Client: The target is a bacterial RNA polymerase sigma factor.

Target sequence: MFSIQAQKQLEYLIDTYENLIFTVCYRLTGNYFDSQDLTQETFLSAYKHLSHFDGRNEKAWLTRIATNKCIDYLKRAGRNTYPTEDEYFLQLQTRGPTLEENILEQEVRTQLLQYCRLLKEPYREIAVLYFYQELGFSEIAQRTGKNLKTVQTQVYRAKAMLKKFYEKEGYGHGQKALPAGRTAQNRG

Starting minibinder: MSEDEVEIKIIRRSSPGRPPWLIAILVDPDGEILDARSYDMDTDDEEEVAEEMRRRFRELLAQ

Predicted complex (target, then binder):
Amino acid sequence: MFSIQAQKQLEYLIDTYENLIFTVCYRLTGNYFDSQDLTQETFLSAYKHLSHFDGRNEKAWLTRIATNKCIDYLKRAGRNTYPTEDEYFLQLQTRGPTLEENILEQEVRTQLLQYCRLLKEPYREIAVLYFYQELGFSEIAQRTGKNLKTVQTQVYRAKAMLKKFYEKEGYGHGQKALPAGRTAQNRG
Amino acid sequence: MSEDEVEIKIIRRSSPGRPPWLIAILVDPDGEILDARSYDMDTDDEEEVAEEMRRRFRELLAQ
């Protein structure tokens, strides 16, 4: 049950679906960093339940897990609008993937770059190199002439600053009007 | 079950376009998952991750 085969299957699922799951999470949360966390939690949950998965409809299965985790996250973050049912996410599955995923990816990267550019040096350069250009710490150290520890520290501080920009846009408080579709808030 | 009977498996993930991360999995001798957590590769080393997983298991055993 929990075997070398299960580990290889998880790695396959991550390699195949990580970008899709991130896109689902970002569409619901609008937050680059929360989407990374929710993506990781999705695959962790998938691994824990892998033995009960029949091996079919992998995409739908993973998307449902991700959607449910995003809804739970939005509820804990105090959103006053959110999907009330899983039906919204089933509709996403029945429409299938489209060029829309590529367009959303461009929007994710554009927003991330815009926030990176709001930082002051030395954090702006470090954030662009690490979060936008996706370079590793060692390569950044070589390019900037900084030691590895300095790069790590500056990346962590830049991450904290970037997270605040996402929070200031009302993210996590239900201020960003994501179309949750059939969300019916009971005002009773 | 004792702490010495469990195994910790580390699965590293580094994909183009995504920050690196890892999954730490605590398994019993039969391969059953007892606990699992994700970690950022940038903040922890594997020995610290393994020790955290063992500490969490010790807490479960103390119940």
């Amino acid at each position: 049950m929990f075997s070398i085969q299960a580990q290889k299957q998880l790695e396959y699922l991550i390699d195949t679906y990580e970008n899709l799951i991130f896109t689902v999470c970002y569409r619901l949360t609008g937050n680059y960093f929360d989407s990374q966390d929710l993506t990781q939690e999705t695959f962790l949950s998938a691994y824990k339940h892998l033995s009960h998965f029949d091996g079919r409809n992998e995409k739908a299965w993973l998307t449902r897990i991700a959607t449910n985790k995003c809804i739970d996250y939005l509820k804990r973050a105090g959103r006053n609008t959110y999907p009330t049912e899983d039906e919204y996410f089933l509709q996403l599955q029945t429409r299938g993937p489209t060029l829309e995923e590529n367009i959303l990816e461009q929007e994710v990267r554009t927003q991330l770059l815009q926030y990176c550019r709001l930082l002051k040096e030395p954090y702006r350069e470090i954030a662009v190199l690490y979060f936008y250009q996706e370079l590793g710490f060692s390569e950044i150290a070589q390019r900037t002439g900084k030691n590895l520890k300095t790069v790590q520290t500056q990346v962590y501080r830049a991450k904290a600053m970037l997270k605040k920009f996402y929070e200031k846009e009302g993210y996590g408080h239900g201020q960003k009007a994501l179309p949750a579709g059939r969300t019916a808030q009971n005002r009773g | 079950m004792s702490e010495d009977e469990v195994e910790i498996k580390i699965i590293r993930r580094s994909s183009p376009g995504r920050p690196p991360w890892l999954i730490a999995i605590l398994v019993d001798p039969d391969g059953e998952i007892l606990d699992a957590r994700s970690y950022d590769m940038d903040t922890d080393d594997e020995e610290e991750v393994a020790e955290e997983m063992r500490r969490r298991f010790r807490e479960l055993l103390a119940q």

Consultant: All structures and binding outcomes here are computed, with no measurements behind them.

Client: What happens with I11N and W21T in the binder?

Consultant: Ile11 rests against target Gln7 and Glu11, and Trp21 against Ile14 and Gln40. Computed binding goes down, so the starting design stays. No reliable bound arrangement emerges. Losing hydrophobic surface on two strands may be responsible, but their effects can't be separated.

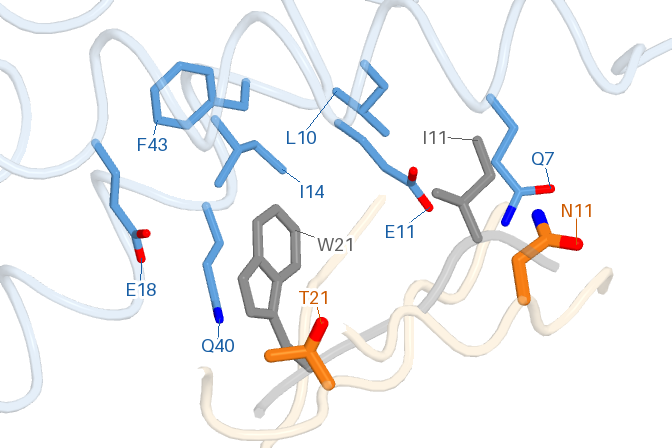
I11N and W21T are shown with old side chains gray, new ones orange, and target residues, including Glu11, Ile14 and Gln40, blue. Only one of the repeated predictions is pictured each time, with dashes for its possible hydrogen bonds; the text counts only contacts that most of the models share.

Client: And I33S?

Consultant: This loop isoleucine lies against target Tyr47 and Lys48. The mutant ranks higher and becomes the best design so far. Serine only grazes Tyr47, so the contacts don't explain the gain.

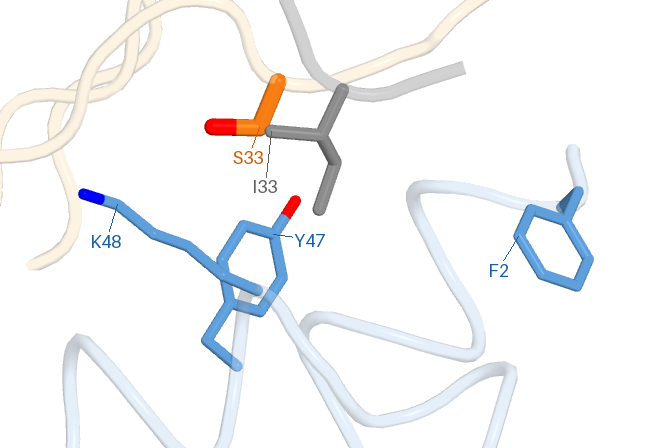
I33S is shown beside target Tyr47 and Lys48.

Client: What about I25F with A36V?

Consultant: Both are strand positions: Ile25 contacts target Tyr47, while Ala36 hardly reaches Leu44 and Lys48. Computed binding goes up, and both mutations are kept. Phe25 retains Tyr47, Val36 meets Tyr47 and Lys48, and binder Asp42 gains contact with Tyr130. The larger hydrophobic side chains probably fill the space around Tyr47 better.

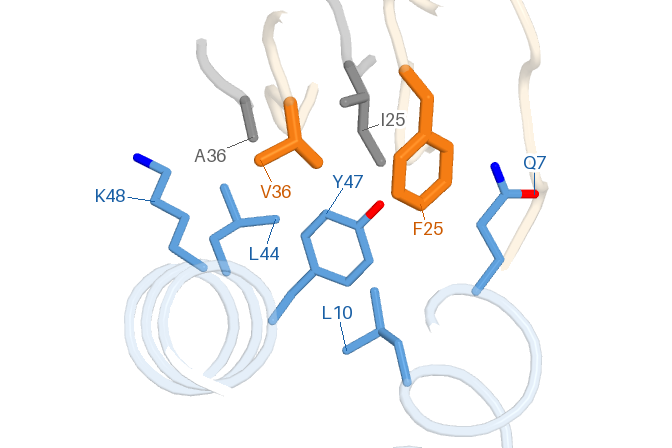
I25F and A36V appear with target Leu44, Tyr47 and Lys48.

Client: How do G17F and V36A fare?

Consultant: Gly17, in a loop, hydrogen-bonds through its backbone to target Glu134, and Val36 touches Tyr47 and Lys48. The design ranks far lower and is dropped. Phe17 keeps that bond, adds one to Tyr32 and contacts Glu105 and Arg109. However, Ala36 loses Lys48, and binder Arg13 loses its salt bridge to Glu11. Those losses, or reduced loop flexibility, may outweigh the additions.

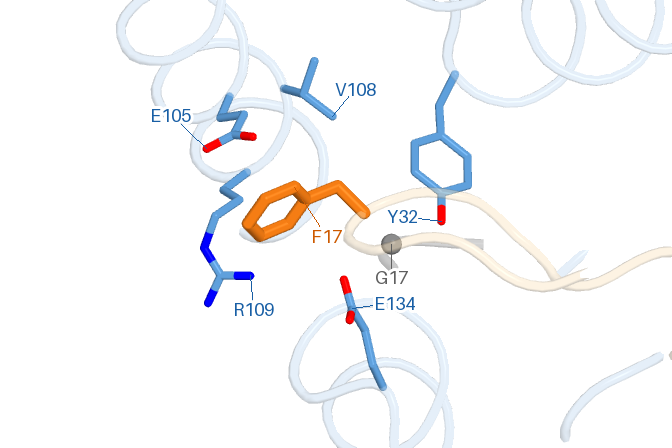
G17F is drawn among target Tyr32, Glu105, Arg109 and Glu134.

Client: And K9Y with G31S?

Consultant: Strand residue Lys9 brushes target Gln7, and loop residue Gly31 brushes Ser3. Computed binding goes down sharply, so neither mutation stays. Tyr9 leans on target Phe2, while Ser31 skims Met1 and Phe2. These contacts offer no clear explanation.

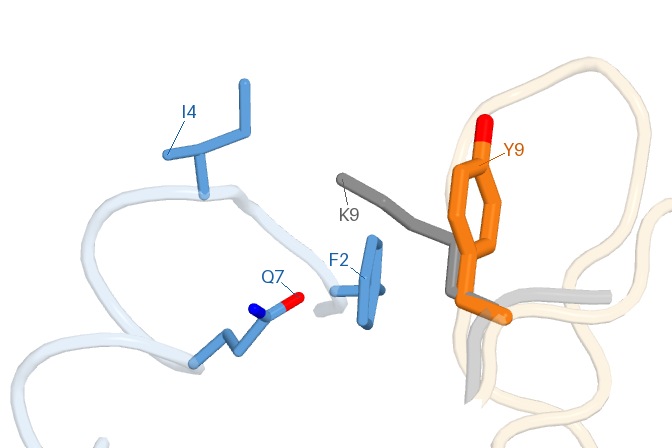
K9Y appears near target Phe2 and Gln7.

Client: What does D42Y do?

Consultant: Asp42 sits in a loop against target Tyr130 and Phe137. The ranking hardly moves, and aspartate stays. Tyrosine additionally reaches Val155, Tyr156 and Lys159, hydrogen-bonding to the last, so more contact needn't mean better predicted binding.

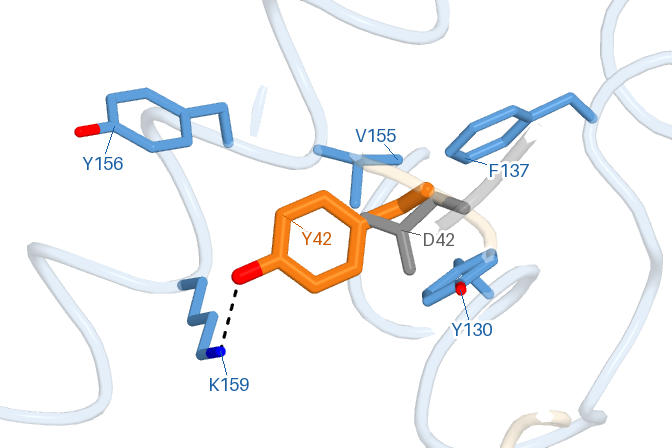
D42Y is shown with target Tyr130, Phe137 and Lys159.

Client: What about R13Y and G31Y?

Consultant: From the first strand, Arg13 forms salt bridges with target Glu11 and Asp15 and touches Ile14; Gly31 grazes Ser3. The pair is expected to hurt badly and is discarded. Tyr13 keeps only Ile14, and Tyr31 meets target Ile4. Removing a positive charge from an acidic patch is a likely cause, though Tyr31 may contribute.

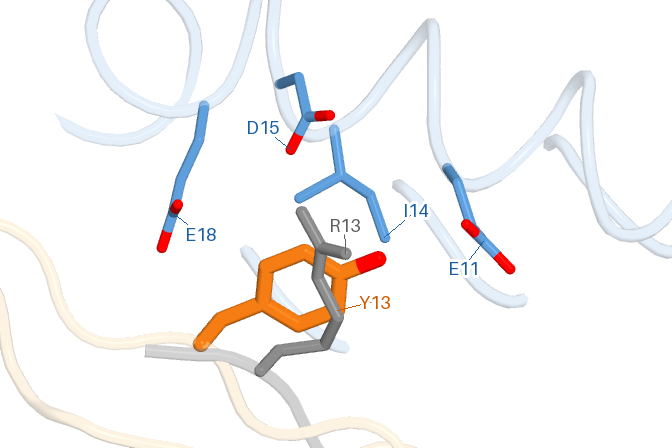
R13Y is drawn beside target Glu11, Ile14 and Asp15.

Client: And R37V?

Consultant: Arg37, on the third strand, scarcely contacts target Leu44. This design ranks lower, so arginine remains. Valine touches target Ala184, while binder Asp42 loses its packing against Tyr130, perhaps reflecting a shift in how the binder sits.

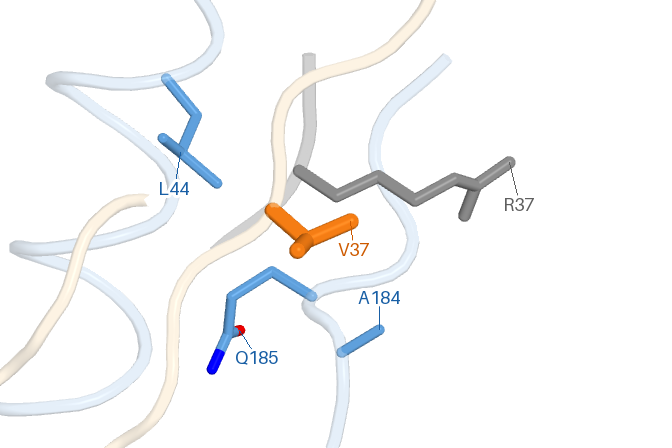
R37V appears with target Leu44 and Ala184.

Client: How about S15T plus S38A?

Consultant: Loop residue Ser15 hydrogen-bonds to target Glu18, and strand residue Ser38 touches Leu44. Together the mutations are expected to help, and both carry forward. Thr15 keeps the bond and also packs against Glu18, while Ala38 contacts Gln40 and Leu44. Elsewhere, binder Arg13 gains packing with Glu11 and Pro16 a backbone bond to Asn19, though Gly17 loses its bond to Glu134. Snugger packing may explain the gain.

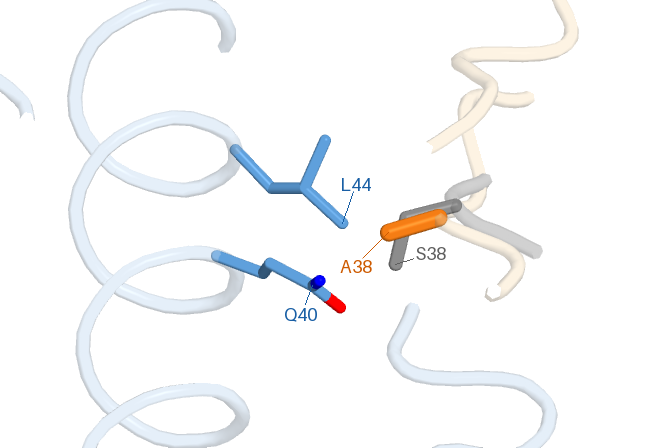
S38A is shown beside target Gln40 and Leu44.

Client: What happens with I11L?

Consultant: Ile11 contacts target Gln7 and Glu11. Computed binding is essentially unchanged, so isoleucine stays. Leucine touches only Glu11, suggesting that the Gln7 contact is dispensable.

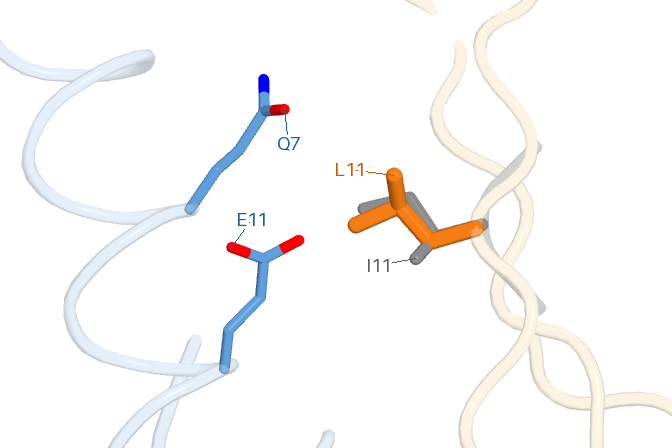
I11L is drawn with target Gln7 and Glu11.

Client: And P19L with T43L?

Consultant: Both lie in loops, Pro19 against target Gln36 and Thr43 against Tyr156. Computed binding goes up, making this the best design so far. Leu19 adds Tyr32, Phe33 and Phe131, while Leu43 adds Phe137 and Val155. Binder Gly17 regains its Glu134 bond and Arg18 meets Gln36, although the recently gained contacts of Arg13, Pro16 and Ala38 disappear. The leucines plausibly work by covering aromatic-rich target patches.

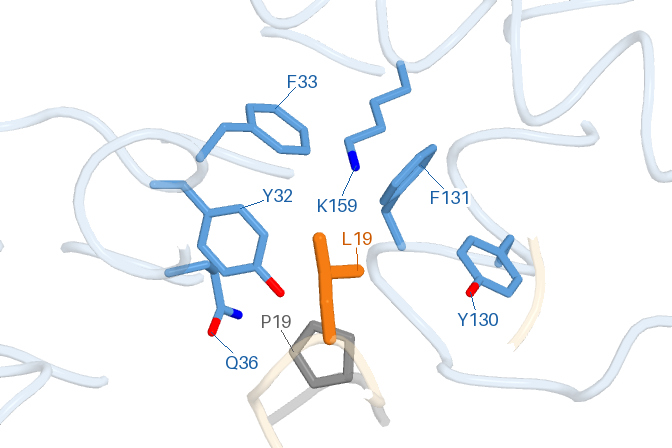
P19L appears among target Tyr32, Phe33, Gln36 and Phe131.

Client: What does R37A do?

Consultant: Arg37 still only skims target Leu44. The design ranks about level and isn't adopted. Alanine skims Leu44 too, so the earlier drop probably had more to do with adding valine than removing arginine.

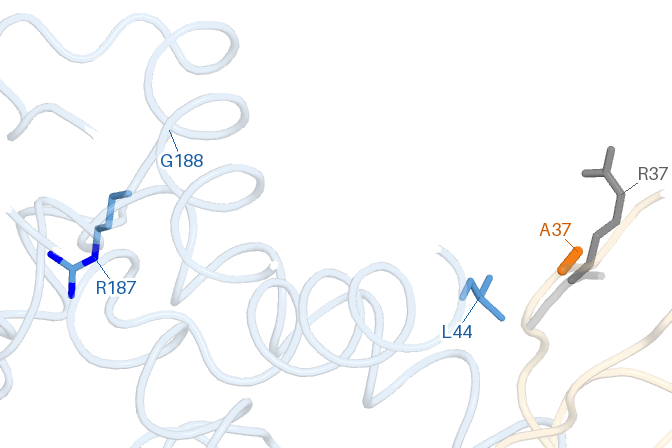
R37A is shown near target Leu44 and Arg187.

Client: And R37A together with T15S?

Consultant: Thr15 hydrogen-bonds to target Glu18, and Arg37 grazes Leu44. Computed binding holds steady, and neither mutation is kept. Both contacts survive, suggesting that either hydroxyl side chain serves at position 15.

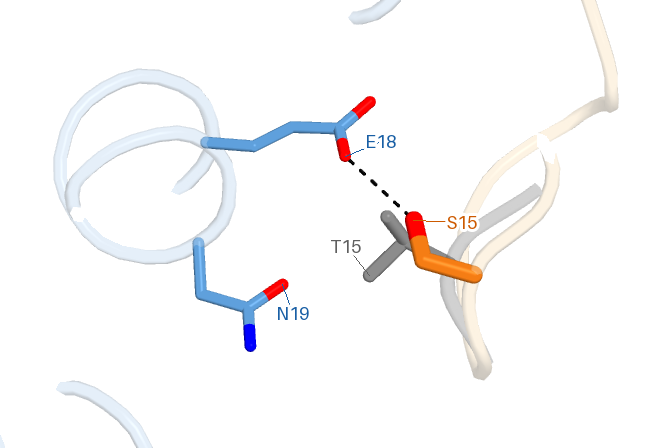
T15S is drawn beside target Glu18 and Asn19.

Client: What about K9N and L61E?

Consultant: Lys9 now packs against and hydrogen-bonds to target Gln7; Leu61, on the binder's helix, has no lasting target contact. The pair is expected to make little difference and is left out. Asn9 preserves the bond, which may suffice, and Glu61 stays off the interface. Binder Val27 and Gly31 gain contacts with Ser3 without evident benefit.

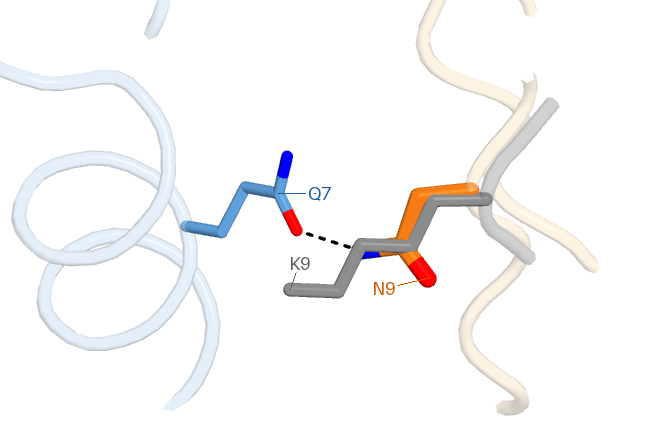
K9N appears with target Gln7.

Client: How does I11M fare?

Consultant: In the best design so far, Ile11 touches target Glu11. The mutant ranks about the same, so isoleucine remains. Methionine also reaches Gln7, and backbone bonds form from binder Gly17 to Tyr32 and Gly31 to Ser3. Position 11 seems to accept various hydrophobic side chains of similar size.

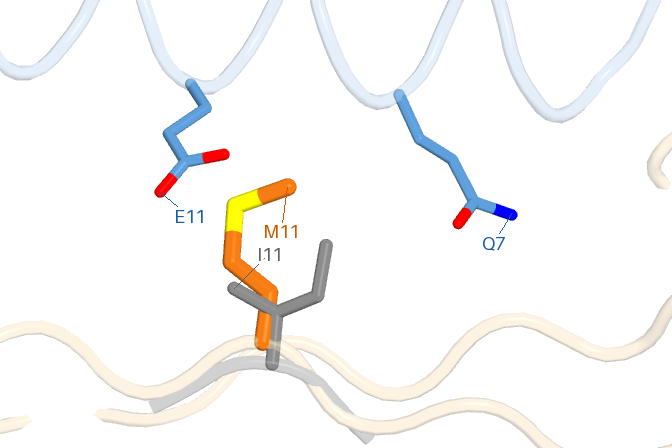
I11M is shown beside target Gln7 and Glu11.

Client: And L43N?

Consultant: Leu43 nestles against target Phe137, Val155 and Tyr156. Computed binding goes down, and leucine is retained. Asparagine makes no stable contact, binder Asp42 loses its hydrogen bond to Tyr130, and binder Asp40 approaches the like-charged target Asp37, although Ala38 gains contact with Leu44. Because the two side chains are similar in size, this points to a need for hydrophobicity.

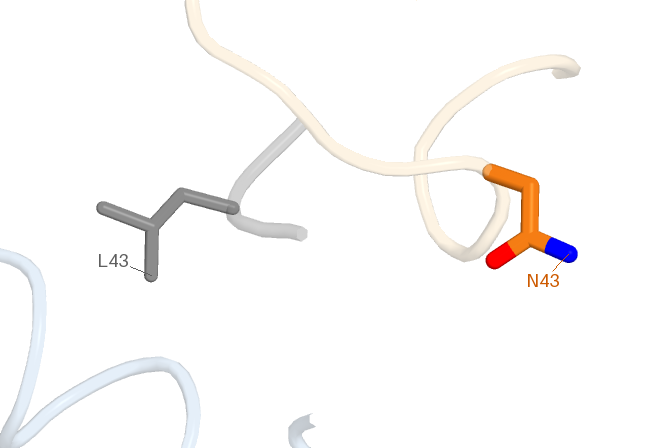
L43N is shown with the old binder laid onto the new pose and no target residue close enough to draw.

Client: What if I11M and T15S are combined?

Consultant: Ile11 rests on target Glu11, and Thr15 bonds to Glu18. The ranking is much the same, so neither carries forward. Met11 adds Gln7, Ser15 keeps its bond, and binder Gly17 gains a backbone bond to Tyr32. Both swaps apparently preserve the chemistry that matters.

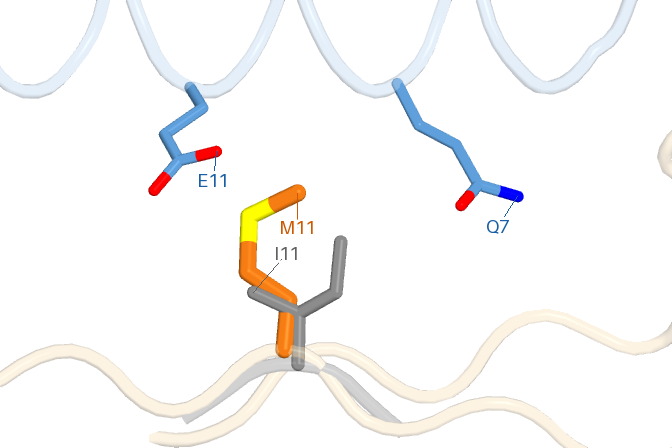
I11M is drawn with target Gln7 and Glu11.

Client: And Y39E with V49L?

Consultant: Neither Tyr39, on the binder's third strand, nor Val49, on its helix, contacts the target consistently. The design ranks far lower and is set aside. Glu39 just brushes target Gln40, and Leu49 remains out of contact. Binder Arg18 loses Gln36 and its salt bridge to Glu105, and Val36 loses Lys48. The mutations may disturb the binder's own packing, though neither can be singled out.

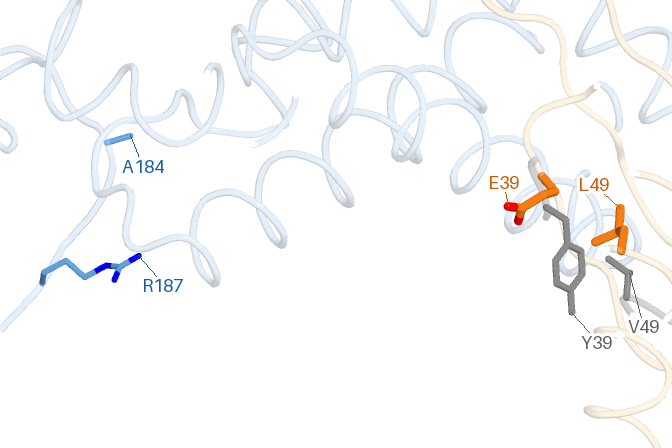
Y39E and V49L appear with target Ala184 and Arg187.

Client: Which design is best overall?

Consultant: The one carrying S15T, P19L, I25F, I33S, A36V, S38A and T43L. It ranks far higher than the start, with a confidently predicted interface.

Final sequence: MSEDEVEIKIIRRSTPGRLPWLIAFLVDPDGESLDVRAYDMDLDDEEEVAEEMRRRFRELLAQ

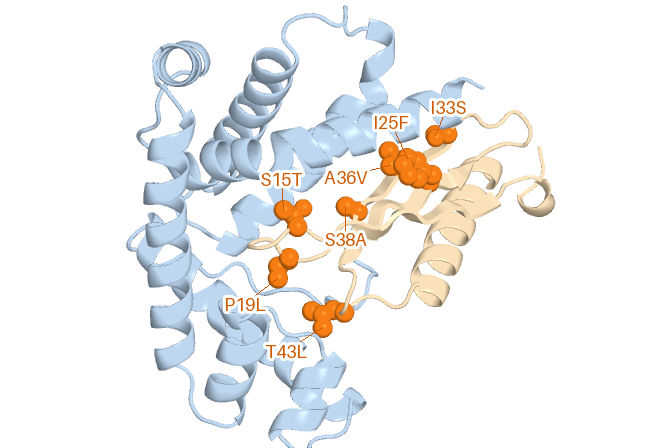
The final complex shows the target in pale blue and the binder in pale orange, with side chains that differ from the start as orange spheres.

Client: What does this target want from a binder?

Consultant: The predictions favor hydrophobic side chains on its aromatic patches. The clearest case is binder Leu43 against target Phe137, Val155 and Tyr156. Leu19 against Tyr32, Phe33 and Phe131, and Phe25 and Val36 around Tyr47, fit that pattern, though their support comes from paired mutations. Nearby, binder position 33 does better with a small, polar serine than with isoleucine.

The favored design also matches charges: binder Arg13 with target Glu11 and Asp15, Arg18 with Glu105, and Asp40 with Lys159. A hydroxyl at binder position 15 bonds to Glu18, as does Trp21, which also covers Ile14 and Gln40. Position 11 accepts isoleucine, leucine or methionine.

The predictions argue against asparagine at binder position 43 and valine at 37. With less certainty about individual blame, they also disfavor making 11 and 21 small and polar, placing aromatics at 9, 13, 17 or 31, and combining Y39E with V49L, even though those two positions lie outside the steady interface.